Editing a minibinder against a Roseomonas DUF2384 protein

The starting design was a 70-residue minibinder with four helices, modelled against a DUF2384 domain-containing protein from Roseomonas. All structures and binding effects described here were computed, and none were measured.

Target sequence: MTRAVPDARSLDDLGPLADRLLAELPALFLRQHPTVLIGSLDGGACWRDEGDIDAVEHEGVEYVPAFQLRDGRPHPTIRAVLAAFPPELTAWDRAYWFVSSEPGLGGRRPCEALDDVEALVASARQAGAEIIAKRHQTKRNLDLHAQAGRLNRASLQ

Starting binder sequence: MSEKKREVIKMLRKILDLVKRNDMEEARRILEETAESHPHPAVRKLAEILISMEKEFIEFILEEILEAFQ

Predicted complex (target, then binder):
Amino acid sequence: MTRAVPDARSLDDLGPLADRLLAELPALFLRQHPTVLIGSLDGGACWRDEGDIDAVEHEGVEYVPAFQLRDGRPHPTIRAVLAAFPPELTAWDRAYWFVSSEPGLGGRRPCEALDDVEALVASARQAGAEIIAKRHQTKRNLDLHAQAGRLNRASLQ
Amino acid sequence: MSEKKREVIKMLRKILDLVKRNDMEEARRILEETAESHPHPAVRKLAEILISMEKEFIEFILEEILEAFQ
């Protein structure tokens, strides 16, 4: 595996390193999980637009994670699961969820449990809410720390 | 290498070991506590990023960071 991050020497480098590594996650996903190009699917753009499949975009190219397909057509569970997610989630958020172990599924990955539509719908709804809540908490924490830093610099002058 | 840097590196190695053993409950507990209360802002940011990630992505990020700090 080629190292994508420069040498780090202090804890202050962790933020930029994490940001750089986040930018590498789509490429890592595409290496680890089979996909097909959306243009290789007869009617693929229509399926995406209708909510029958999800496509992720990386460097101008749209990929369809292959677990969504059975005999070249959308698995019917995908539509139900995609509809359960809050609209604030991106296609990448949903793709990462599908390939992650979920405690509410007994540790199974959603992409490996497509025959259990009711469990997946419930899990998608709950996980989506948790993702959004964590994003709001992270923004609040960063705002509070930024404010504290400004006050400390001002008070020491 | 400072004492604070060494303690953070030790914590990151512990998290990585937990993730590799698939002890995700304990790994996420440590990440949540770190994101909430660690004194260093870059460490809090890293923990916030990792909390909700899939195991393989956490492994990738931690391995790359630990390699960069060697």

The binder's third and fourth helices laid L46, I49, F57, F60, I61, I65 and F69, together with loop residue M53, along a row of target leucines: L11, L14, L21, L22, L25 and L28. Its K5, V8, H40 and A42 sat around target residues 9 to 12. Binder K45 formed a salt bridge with target D19, while binder R44 and E48 hydrogen-bonded to the target helix carrying T138, N141 and H145. Each new design was made from the best so far, the incumbent, and compared with it.

The first design changed A to I at position 42, in the binder's third helix, and was expected to reduce affinity sharply. The alanine had rested against target D12, and with isoleucine the binder could not be placed reliably. A side chain that branches close to the backbone may have been hard to accommodate there.

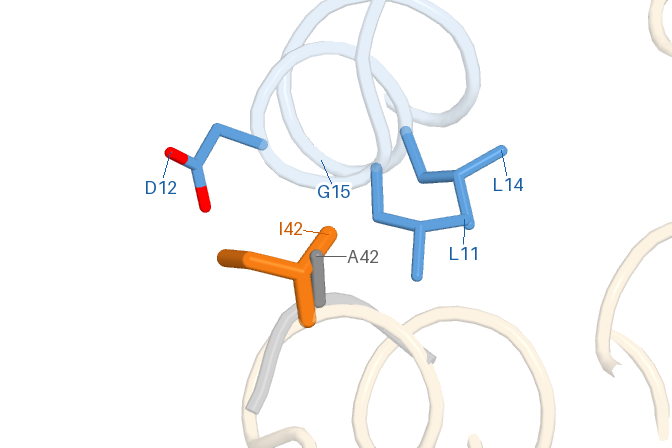
A to I at position 42, laid onto the earlier pose near target L11, D12, L14 and G15, with the old side chain gray, the new one orange and the target blue. In every panel, a dashed line is a polar contact in that particular model; only those that persist from model to model count as bonds in the text.

E to R at position 56, in the fourth helix, was inferior by the score. The glutamate had no consistent partner in this model, but the arginine brought a positive charge near target R109, which suggests repulsion. Binder I49 picked up target A18, while binder F60 lost target E24.

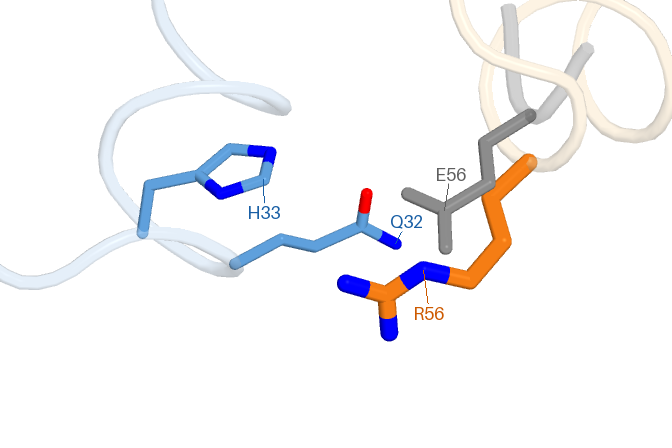
E to R at position 56, with target Q32 and H33.

With A to G at position 42, the score was essentially unchanged. Glycine gave up the contact with target D12 and only grazed L14 and G15, and binder H40 stopped packing against D12 too. That packing apparently contributed little, and the starting design remained the incumbent.

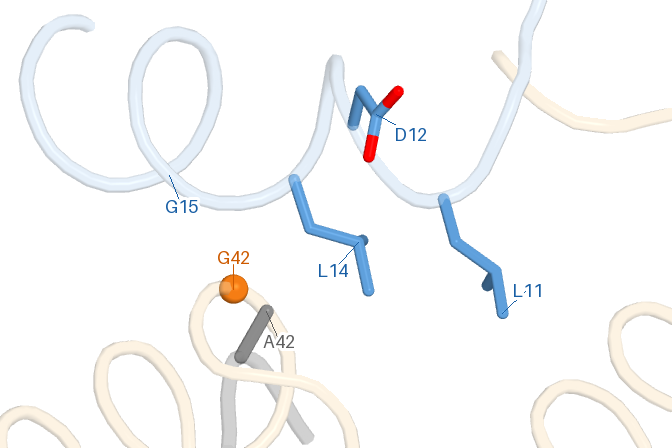
A to G at position 42, with target L11, D12, L14 and G15.

Changing K to F at position 5, in the first helix, was expected to reduce affinity greatly. Lysine had lain against target L11 and hydrogen-bonded to the backbone of target R9. Phenylalanine cannot make that bond, a possible cause, though the variant had no dependable pose to inspect.

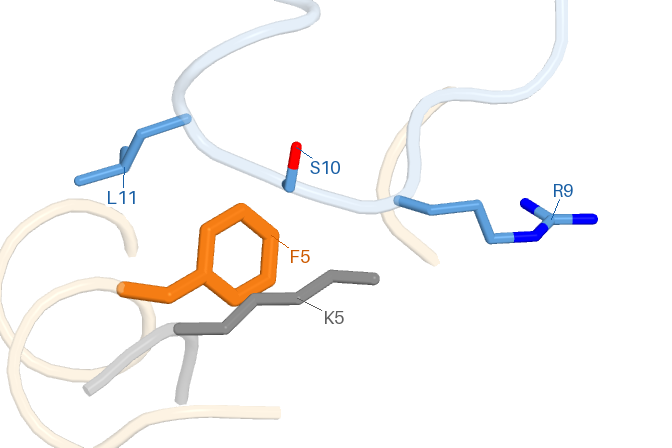
K to F at position 5, with target R9, S10 and L11.

The next design combined E to S at position 56 with E to D at position 64, and it was far inferior by the score. Both edits shortened side chains in the fourth helix, where E64 had leaned on target L21. No convincing complex emerged, and the effects of the two edits could not be separated.

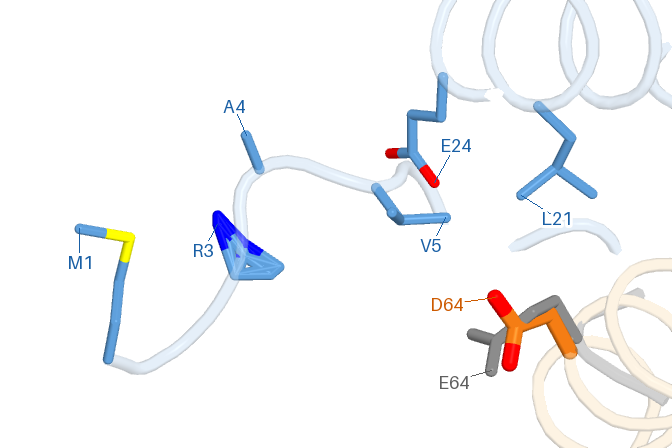
E to D at position 64, with target residues including V5, L21 and E24.

Another pair, I to Q at position 51 and E to Y at position 64, was expected to reduce affinity by a wide margin. In the third helix, position 51 lost its faint touch on target K134. The tyrosine spread over target L17, L21 and L28, but binder F57 lost L28 and binder F60 lost L21 and E24. The new ring may have competed with its neighbours, although neither edit was tested alone.

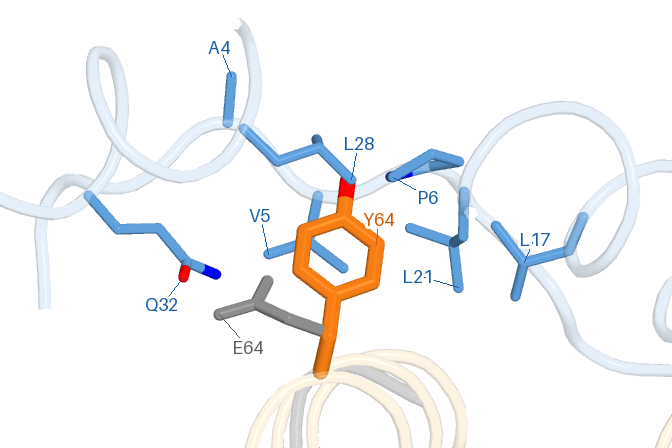
E to Y at position 64, with the old binder laid onto the new pose, near target L17, L21 and L28.

M to L at position 53, in the loop between the third and fourth helices, was expected to enhance affinity. Methionine had touched target L22, whereas leucine reached both L22 and L25. Binder I49 also gained target A18, and binder F60 let go of target E24. The compact, branched side chain probably fitted the target's leucines more snugly. This design became the incumbent.

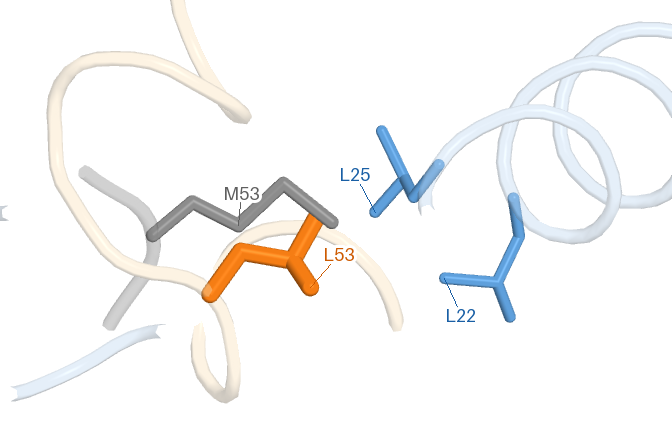
M to L at position 53, with target L22 and L25.

For I to F at position 65, the expected result was a steep reduction in affinity. This fourth-helix isoleucine had nestled against target L14 and L21, and the phenylalanine variant found no credible binding position. Both residues are hydrophobic, so the ring's size or shape was the likelier obstacle.

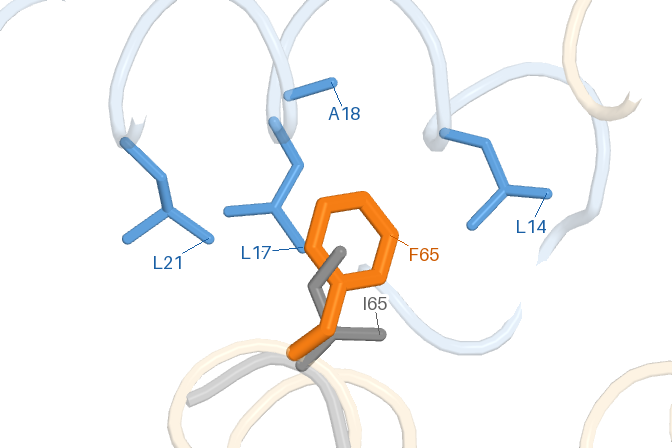
I to F at position 65, with target L14, L17, A18 and L21.

F to H at position 57, also in the fourth helix, came out much inferior by the score. Phenylalanine had spanned target L25, L28, Y96 and V99, of which histidine kept only L25 and Y96. Farther off, binder R44 lost target H145 and binder E48 lost its bond to target T138. A smaller, more polar ring seemed a poor filler for this greasy patch.

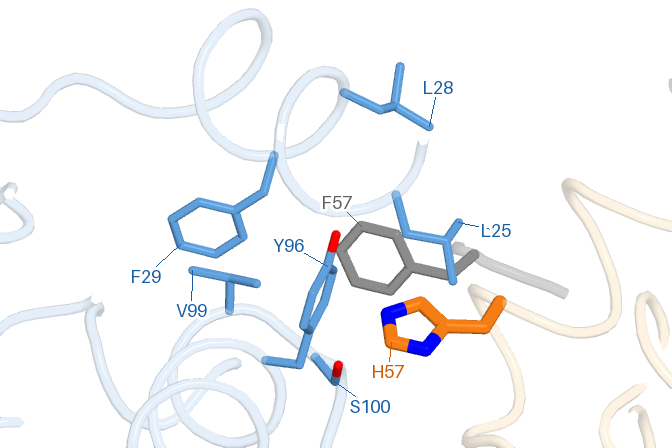
F to H at position 57, with target L25, L28, Y96 and V99.

A design with E to T at position 56 was expected to reduce affinity severely. In the incumbent, which now carried L53, the glutamate hydrogen-bonded to target S100 and formed a salt bridge with target R109. Short, neutral threonine merely brushed S100, and binder E48 lost its bonds to target T138 and N141.

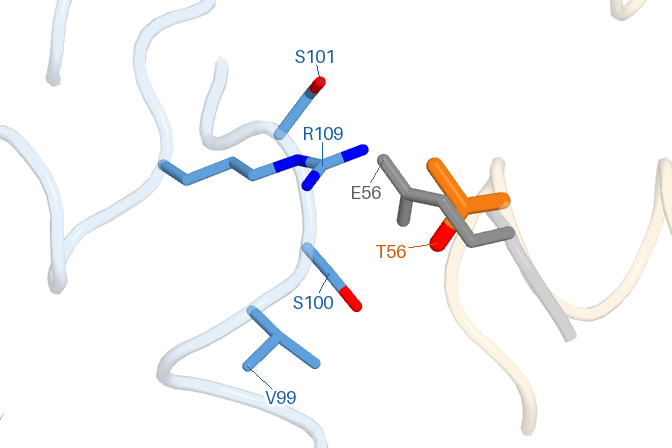
E to T at position 56, with target V99, S100, S101 and R109.

E to Q at position 56 was far inferior by the score. Glutamine made only glancing contact with target V99 and S100, and binder I49 slipped off target A18. Since glutamine is nearly the same size as glutamate, the comparison suggested that the negative charge mattered.

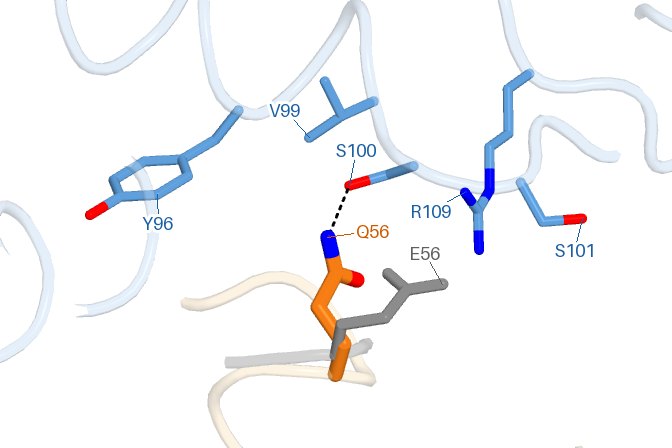
E to Q at position 56, with target V99, S100, S101 and R109.

Swapping H to D at position 40, in the loop before the third helix, left the expected affinity about level. Histidine had lain against target L11 and D12 and hydrogen-bonded to D12, while aspartate only skimmed L11. Those contacts appeared dispensable, and the incumbent stayed.

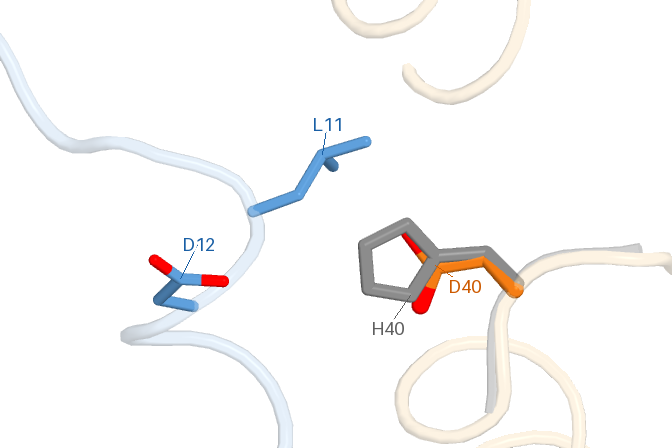
H to D at position 40, with target L11 and D12.

E to L at position 54, in the loop beside binder L53, was expected to reduce affinity substantially. Glutamate had stretched across target Y96, W97 and S100, despite lying near the like charge of target E102. Leucine retained only S100, and binder E48 lost its bond to target N141. Any relief from repulsion was probably outweighed by the lost contacts.

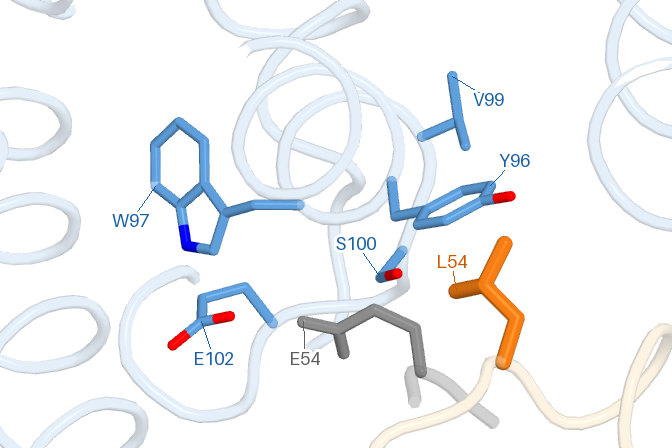
E to L at position 54, with target Y96, W97, S100 and E102.

The score for H to W at position 40 was inferior. Tryptophan stayed on target L11 but dropped D12, and binder E56 lost its salt bridge to target R109. Aspartate had given up D12 at no evident cost, so bulk or the lost bridge was a more plausible explanation.

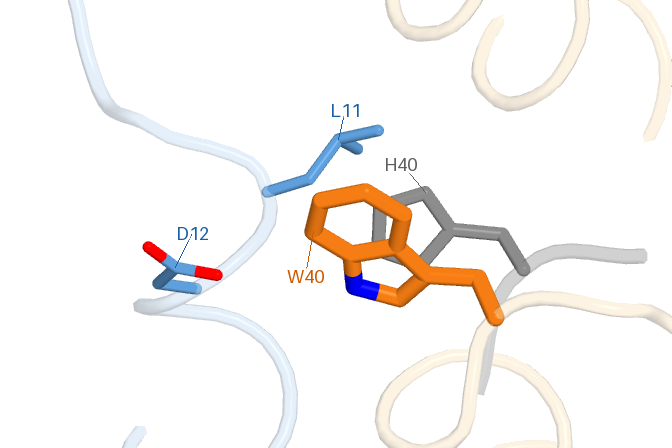
H to W at position 40, with target L11 and D12.

A to Q at position 42 proved superior by the score. The alanine now sat only loosely near target L11, D12, L14 and G15. Glutamine settled against D12 and hydrogen-bonded to the backbone of G15. Unlike isoleucine, it is slender near the backbone and has a polar tip, which may explain why this larger residue fitted. The edit joined L53 in the incumbent.

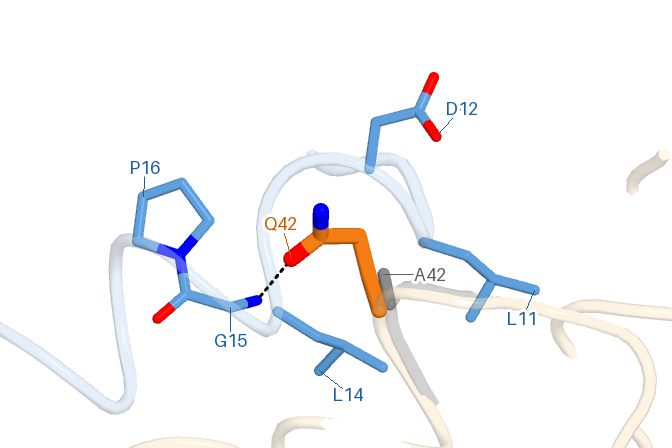
A to Q at position 42, with target L11, D12, G15 and P16.

Together, H to N at position 40 and S to G at position 52 were expected to enhance affinity. Asparagine gave up the bond to target D12 and scarcely met L11, while position 52, at the end of the third helix, had no lasting target contact before or after. Binder Q42 gained target L11, and binder L46 lost target L14. These contacts did not clearly explain the gain, and neither edit could be credited alone. Both were carried forward.

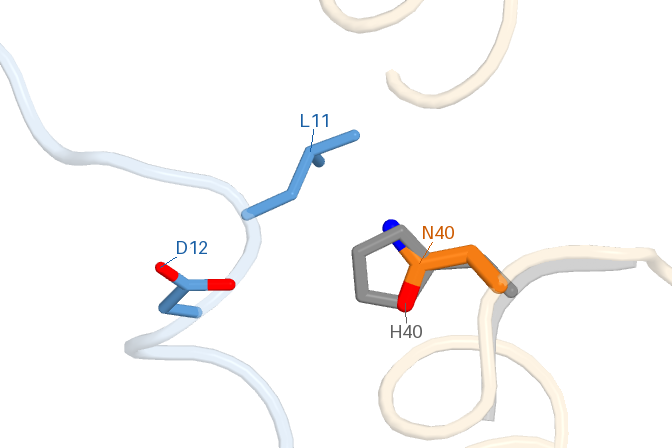
H to N at position 40, with target L11 and D12.

K to P at position 4 made no appreciable difference to the score. Both residues only brushed target L11. Proline usually disrupts helices but may have been tolerated so near the start of this one. The incumbent kept its lysine.

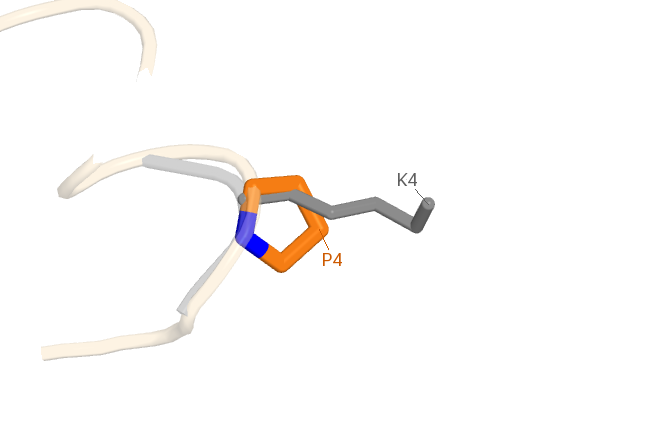
K to P at position 4, with no target residue close enough to be drawn.

With E to K at position 56, affinity was expected to fall markedly. The glutamate had hydrogen-bonded to target S100 and S101, including the backbone of S101, and lysine held none of this. The binder shifted, with its E36 losing target H145 and its Q42 losing target L11. As with arginine, a positive group seemed ill suited to a site offering hydrogen-bond donors near target R109.

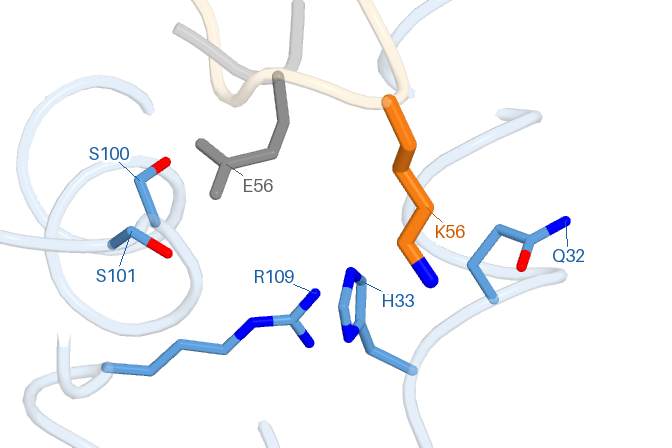
E to K at position 56, with target S100, S101 and R109.

The best design overall therefore carried N40, Q42, G52 and L53. It was far superior to the start by the score, and its interface was predicted with confidence.

Final binder sequence: MSEKKREVIKMLRKILDLVKRNDMEEARRILEETAESHPNPQVRKLAEILIGLEKEFIEFILEEILEAFQ

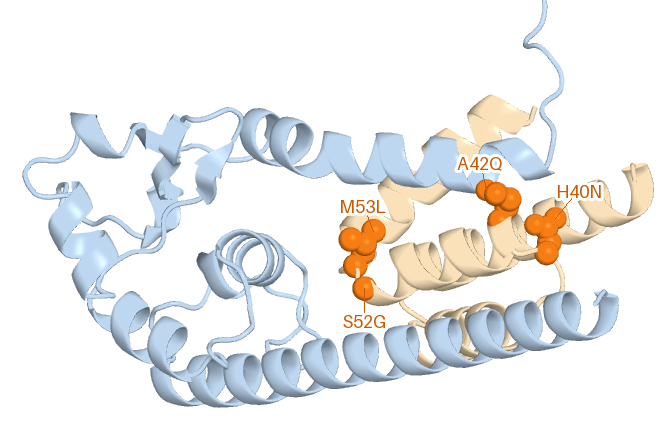
The final complex, with the target pale blue, the binder pale orange and the side chains that differ from the start as orange spheres.

For this target, the predictions favored well-fitted hydrophobic side chains along its leucine-rich face: binder leucine at 53 against L22 and L25, phenylalanine at 57 reaching to Y96 and V99, and isoleucine at 65 against L21. Binder I49, F60, I61 and F69 completed that surface but were never varied, nor were the polar contacts from binder R44, K45 and E48.

Around that surface, they favored specific polar groups on the binder: lysine at 5 and glutamine at 42 bonding to the target's backbone, glutamate at 54 along target Y96 and W97, and glutamate at 56 facing target S100 and S101. Position 40 accepted smaller polar residues. The predictions argued against neutral or positive replacements at 56, phenylalanine at 5 or 65, tryptophan at 40, isoleucine at 42, leucine at 54 and histidine at 57.